# Minibinder changes against a bacterial anti-sigma factor antagonist

The site on this bacterial anti-sigma factor antagonist posed a mixed chemical problem. Its largely helical surface set leucines and isoleucines, which favor burial, beside arginines and lysines, which need water or polar partners. A binder had to accommodate both.

Target sequence: MTKANLVIQSIREVTVVNFEDSSILDTLQIQTIGDALYDLVDNRNCRKLILDFSKVRFLSSSALGMLITLRKKAAAIKGELTICSMRDDLRKVFTISRLDKLFNFYKNEEEALNAFGVIGI

Starting 90-residue minibinder: NKEEELFKIVIEAIDKDGKNFEKYVEKFEKIFNKLSKKEKKIILDLLMVFLVYLLENEPLSEKQIKVAVKLLMILTYFEVELEIEEEKEQ

Modelled complex:
């Protein structure tokens, strides 16, 4: 398996994930990203996750399925998944498909961190 | 009735882990295309809300999640097509 193109940082108890790919479309790519993110929840007990989409322009339905699986995994350990910095056109895909109801969206990492109670950084 | 058949098709497509997915879409379209525009809008909203409910509340496998999301995207496409058709009629 190739290594996922992610930057993962810890700030207090919050895990911040930056996607480095502009397109998350390919089946193998999505599996690789998913395995890396699932490992954070399943094996590393990361309960507070911020997914930063600032570089992402395109998502496939398989990528959306991966995000929903990750959401369910986080919920199972009483954690929470949040999304930030998502382009307006991608955000509209969530809204028109009604998937927006499954996620919390923030403008940027600072606002997402504030929502987790990480203030004054 | 037609609404029950459309729900059944969606449920079966998910239950079969997407096996023969294109056949389920064809069955869906056959029945869906017989509906009025008003009926299409109502059933699309009901099915999309239902799919999100399943994704939120049911213990779906990863394969079933993928199928439910694919169906949701197809239904979204149908909804957008109806909106475009309505705009042209105005």
């Amino acid at each position: 398996m190739t290594k996922a193109n992610l930057v993962i940082q810890s700030i207090r108890e919050v895990t911040v994930v930056n996607f480095e790919d502009s397109s998350i479309l390919d089946t193998l790519q999505i599996q690789t990203i998913g395995d890396a993110l699932y490992d954070l929840v399943d094996n590393r007990n990361c309960r507070k996750l911020i997914l930063d989409f600032s570089k992402v322009r395109f998502l496939s339905s398989s990528a959306l399925g991966m995000l929903i699986t990750l959401r369910k995994k986080a919920a199972a350990i009483k954690g929470e998944l949040t999304i930030c910095s998502m382009r307006d056109d991608l955000r509209k895909v969530f809204t028109i498909s009604r998937l927006d109801k499954l996620f919390n969206f923030y403008k940027n990492e600072e606002e997402a961190l504030n929502a987790f109670g990480v203030i004054g950084i | 009735n037609k609404e029950e058949e459309l729900f059944k098709i969606v449920i079966e497509a998910i239950d079969k882990d997407g096996k023969n997915f294109e056949k389920y879409v064809e069955k869906f379209e056959k029945i869906f295309n017989k509906l009025s525009k008003k009926e299409k809008k109502i059933i699309l909203d009901l099915l999309m809300v239902f799919l999100v409910y399943l994704l939120e509340n049911e213990p779906l496998s990863e394969k079933q999640i993928k199928v439910a999301v694919k169906l949701l995207m197809i239904l979204t496409y149908f909804e957008v097509e109806l909106e475009i058709e309505e705009e042209k009629e105005q």

All structures and binding outcomes here were computed, not measured. Each step changed the incumbent, the best design up to that point, and was compared with it. All changes were on the binder, and target residues are marked as such.

## E29L+V49N

The thing to know about E29L+V49N is that it strengthened the predicted interaction. In helix 3, V49 had made no lasting contact, whereas the amide of N49 formed a hydrogen bond with target R98. Position 29, in helix 2, stayed off the interface. A polar partner for the arginine was a plausible benefit, though neither change was tested alone. The pair became part of the incumbent.

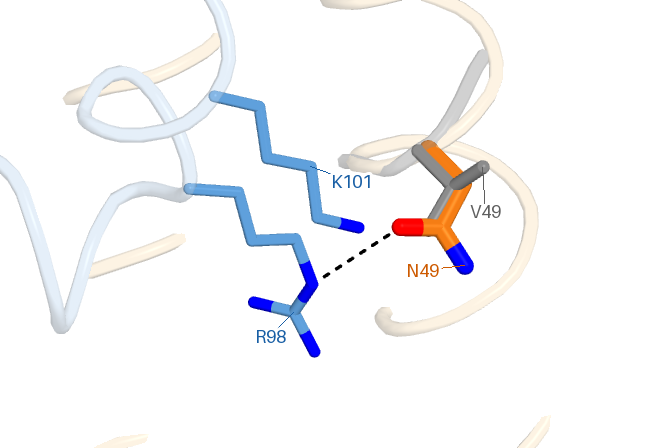
V49N beside target R98 and K101, with the old side chain gray, the new one orange and target residues blue. Dashes in these pictures mark polar contacts in a single prediction; some don't hold up in repeat predictions, and the text doesn't count them.

## E56L

E56L was expected to weaken binding and was dropped. Both side chains lay against target L102 from helix 3, so leucine added no new partner. It also removed a negative charge near target R71, with which E56 had paired in the starting design.

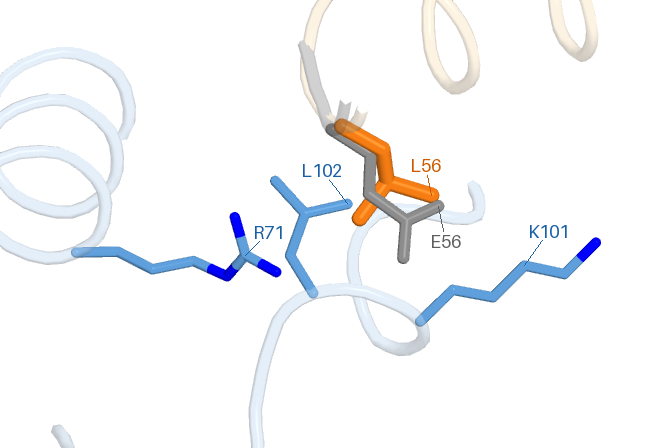
E56L with target R71, K101 and L102.

## M48K+M73F

The predicted effect of M48K+M73F was strongly unfavorable, and it was discarded. In helix 3, M48 had rested against target S97 and R98. K48 hydrogen-bonded to the backbone of target I96 but brought a positive charge close to that arginine. In helix 4, F73 kept methionine's contacts with target L64 and S97 and added target S61 and V93, while binder L72 and T76 lost target S97. Repulsion, crowding by the ring, or both could have been responsible.

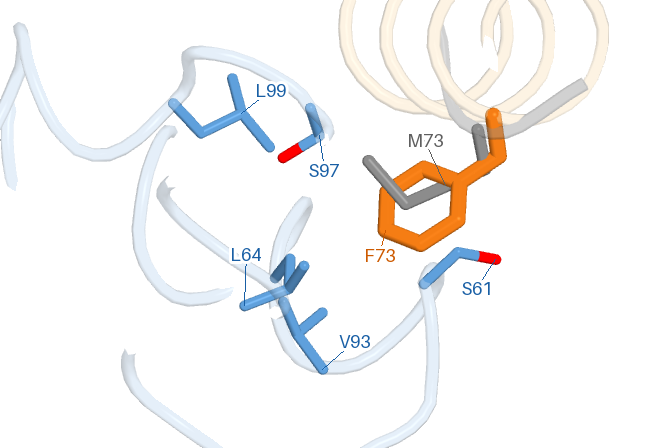
M73F among target S61, L64, V93, S97 and L99.

## I65M+L72V

What mattered about I65M+L72V was that it greatly weakened the modelled interaction, so the incumbent stayed. In helix 4, I65 had covered target G65 and I68, whereas M65 met target I68, T69 and K72. V72 still touched target S97 and L99, as leucine had, but with a shorter side chain. Binder E62 also lost target T69. A poorer hydrophobic fit at either changed position was a possible cause.

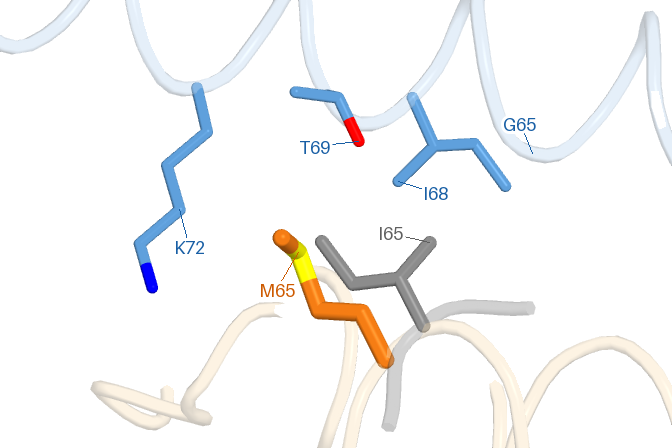
I65M with target G65, I68, T69 and K72.

## L72P

L72P was expected to weaken binding severely and was not kept. Leucine had nestled against target S97 and L99, but proline only grazed the serine, and neighboring contacts rearranged. Proline also lacks the backbone NH that a helix uses for hydrogen bonding, so it probably both removed packing and disturbed helix 4.

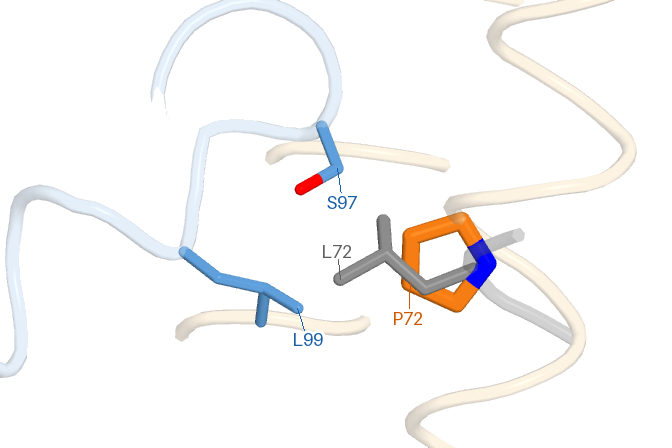
L72P beside target S97 and L99.

## N1S+K23R

For N1S+K23R, the computed effect on binding was neutral, and the incumbent stood. Neither the N-terminal residue nor position 23 in helix 2 engaged the target before or after these conservative changes.

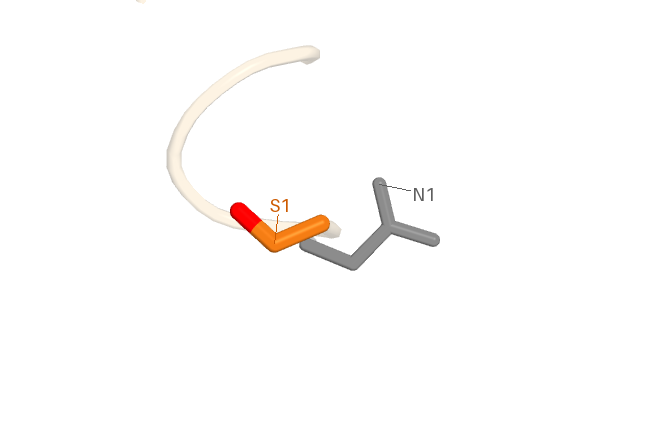
N1S, with no target residue near enough to draw.

## I65V+V69I

The main point about I65V+V69I is that it sharply weakened the predicted interaction, and it was set aside. Shortening I65 kept target I68 but gave up target G65. The larger I69 met target I68 in place of valine's partner, target S61. The pair merely moved a methylene group along helix 4, which suggested that the placement of bulk mattered more than total hydrophobicity.

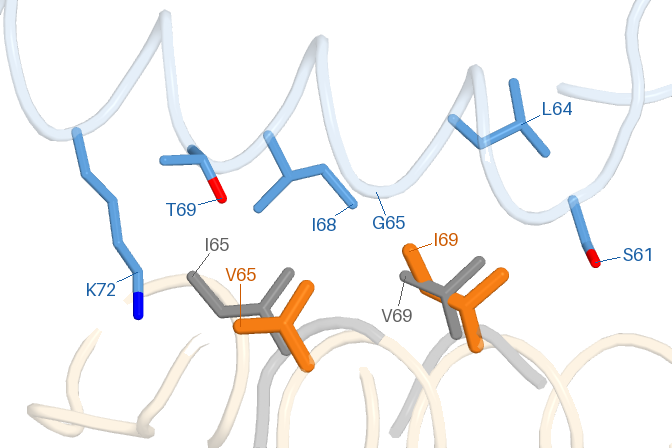
I65V+V69I facing target S61, L64, G65, I68, T69 and K72.

## E56F

E56F was expected to reduce binding and was dropped. The ring kept glutamate's contact with target L102 and added one with target R71, while binder N49 switched its hydrogen bond from target R98 to K101. As with leucine, nonpolar surface apparently did not make up for the lost acid.

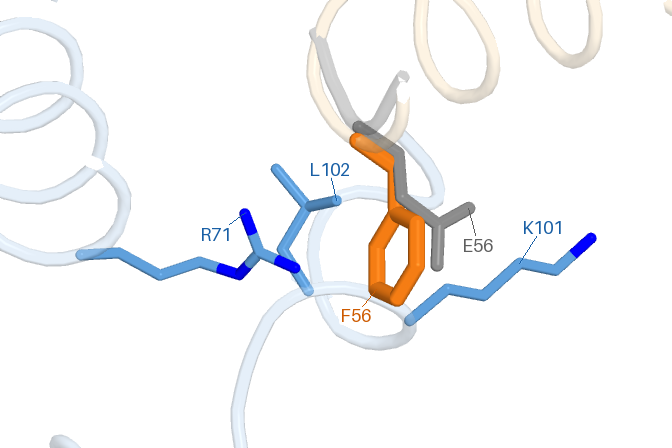
E56F with target R71, K101 and L102.

## M48Q+E62L

M48Q+E62L had a strongly unfavorable predicted effect and was discarded. Q48 stayed against target R98 and hydrogen-bonded to it, but lost methionine's contact with target S97. In helix 4, L62 still touched target T69 but could not make glutamate's hydrogen bond to target Y38. Either loss might have outweighed the new bond.

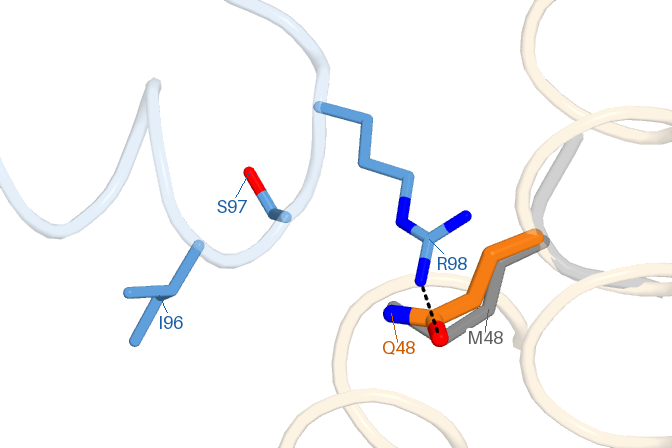
M48Q beside target I96, S97 and R98.

## P59E+L72Y

The thing to note about P59E+L72Y is that it greatly weakened the predicted interaction, and it was not kept. Previously, loop residue P59 had brushed target K72, and binder L72 had sat against target S97 and L99. The variant could not be placed reliably on the target, so its contacts were unknown. Tyrosine may have been too large for leucine's place, though losing the loop proline could also have mattered.

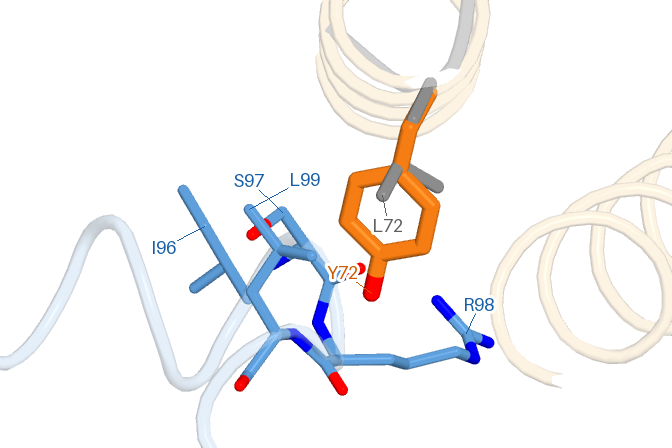
L72Y laid onto the earlier design's pose, near target I96, S97, R98 and L99.

## K88A

K88A was expected to leave binding much as it was, so the incumbent stayed. Neither lysine nor alanine engaged the target from this far end of helix 4. Binder T76 lost its contact with target S97 at no evident cost.

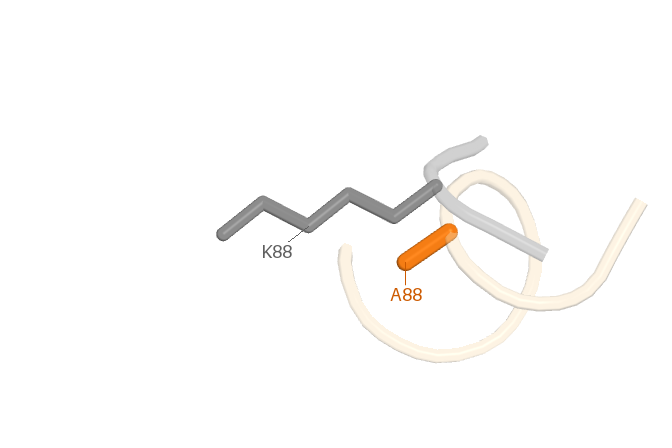
K88A, with no target residue in drawing range.

## E79R

The computed effect of E79R was neutral, and it was not adopted. In helix 4, E79 had formed a salt bridge with target R98, and arginine put a like charge there instead. The contacts did not explain this tolerance, although water may have screened the charges.

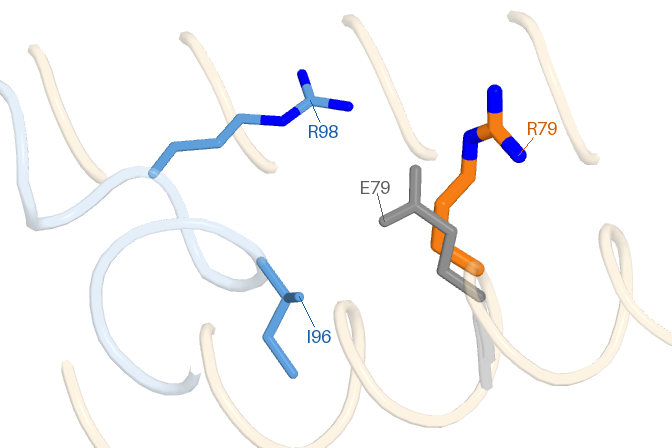
E79R near target I96 and R98.

## E56D

What mattered about E56D was that it strengthened the modelled interaction. Aspartate kept the contact with target L102 and formed a salt bridge with target R71, which glutamate had not held in the incumbent. The shorter, less flexible side chain probably positioned its carboxylate better, a reading consistent with the losses for leucine and phenylalanine. D56 was carried forward.

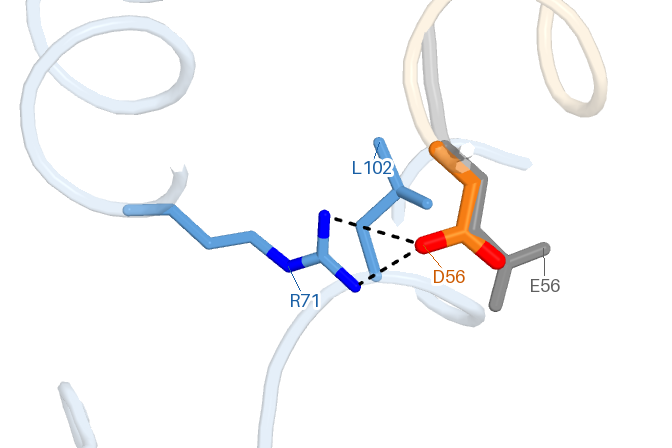
E56D with target R71 and L102.

## I31V+E89N

I31V+E89N was expected to make little difference to binding and was left out. Position 31 in helix 2 and position 89 in helix 4 remained off the interface. The hydrogen bond from binder N49 to target R98 disappeared, as did the contact of binder M73 with target S97, suggesting that neither was essential.

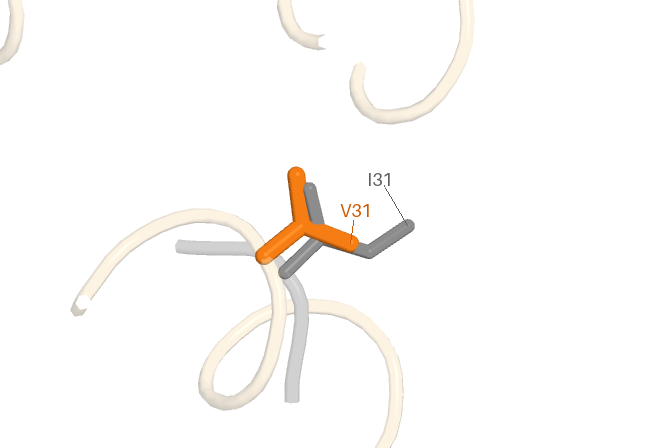
I31V, with no target residue close enough to show.

## E79R with D56 in place

On this incumbent, the predicted effect of E79R was again neutral, and E79 stayed. The salt bridge to target R98 once more gave way to like charges, while a backbone hydrogen bond appeared between binder D45 and that arginine. The repeat suggested that the bridge contributed little.

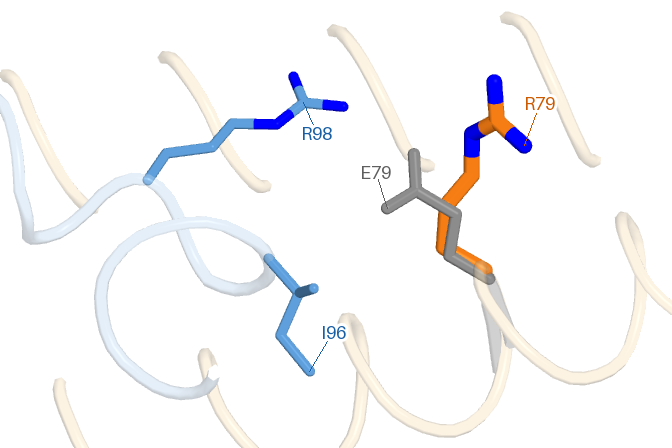
E79R beside target I96 and R98.

## L35Q

The thing to know about L35Q is that it left the predicted interaction essentially alone, and it was not adopted. This loop position did not engage the target as either leucine or glutamine. The backbone hydrogen bond between binder D45 and target R98 appeared here too, without clear benefit.

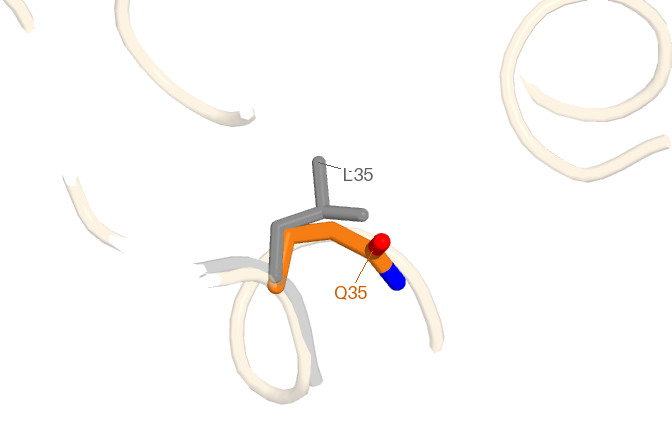
L35Q, with no target residue near enough to draw.

## M73A

M73A was expected to weaken binding greatly and was discarded. Methionine had reached target L64 and S97, whereas alanine made no lasting contact. Binder T76 also lost target S97, and N49 moved from target R98 to K101. Removing the long nonpolar side chain probably left a gap in the interface.

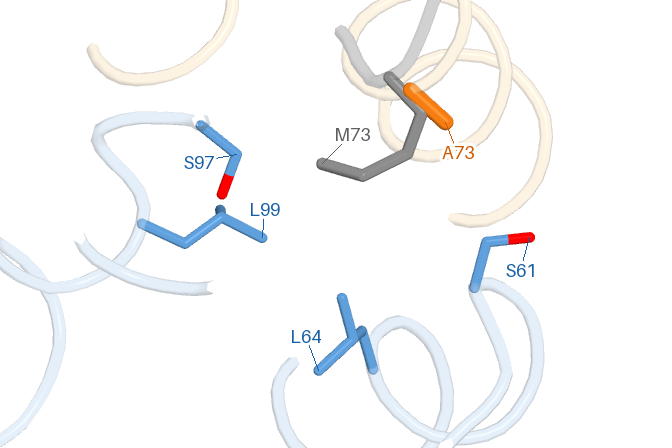
M73A with target S61, L64, S97 and L99.

## L54V+N57K

The predicted effect of L54V+N57K was favorable, and the pair joined the incumbent. In helix 3, V54 lightly touched target K72, where leucine had made no lasting contact, and K57 grazed it much as asparagine had. Binder I65 gained contact with the same lysine, and the backbone hydrogen bond between binder D45 and target R98 appeared. The helices may have settled differently, but the contacts gave no clear explanation and neither change was isolated.

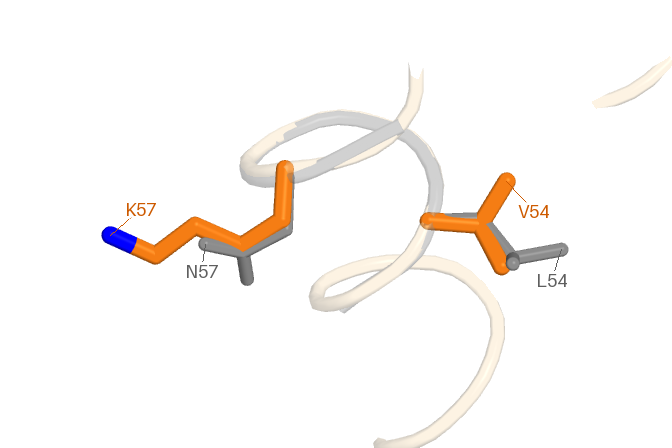
L54V+N57K, with no target residue in drawing range.

## The resulting design

The best design overall carried E29L+V49N+L54V+E56D+N57K. It was predicted to bind far better than the start, with a confidently modelled interface.

Its sequence: NKEEELFKIVIEAIDKDGKNFEKYVEKFLKIFNKLSKKEKKIILDLLMNFLVYVLDKEPLSEKQIKVAVKLLMILTYFEVELEIEEEKEQ

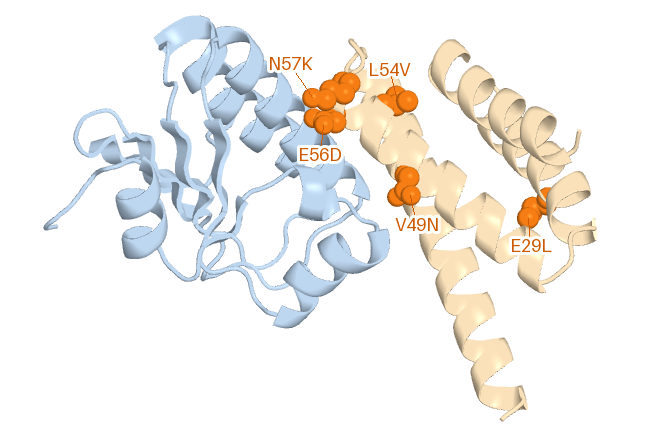
The whole complex, with the target pale blue, the binder pale orange and side chains that differ from the start as orange spheres.

## What this target wanted from a binder

The predictions favored a closely fitted nonpolar face on helix 4. Binder L72 against target S97 and L99, and M73 against target L64 and S97, had the clearest support, since proline at 72 or alanine at 73 alone caused a large predicted loss. Binder I65 over target G65 and I68, V69 by target S61, and M48 from helix 3 against target R98 also seemed worth keeping, although they were changed only in pairs.

Around that face, the predictions favored well-placed polar groups, above all a short acid at binder position 56 for target R71. Binder D45 and N49 met target R98, and E62 met target Y38, though their separate contributions were not established. Binder E79 tolerated charge reversal, and most changes away from the interface were neutral.

The predictions argued against large nonpolar residues at 56, proline in the binding stretch of helix 4 and truncation of M73. Less certainly, they argued against aromatic rings at 72 or 73, resizing 65 or 69, and polar or positive residues at 48.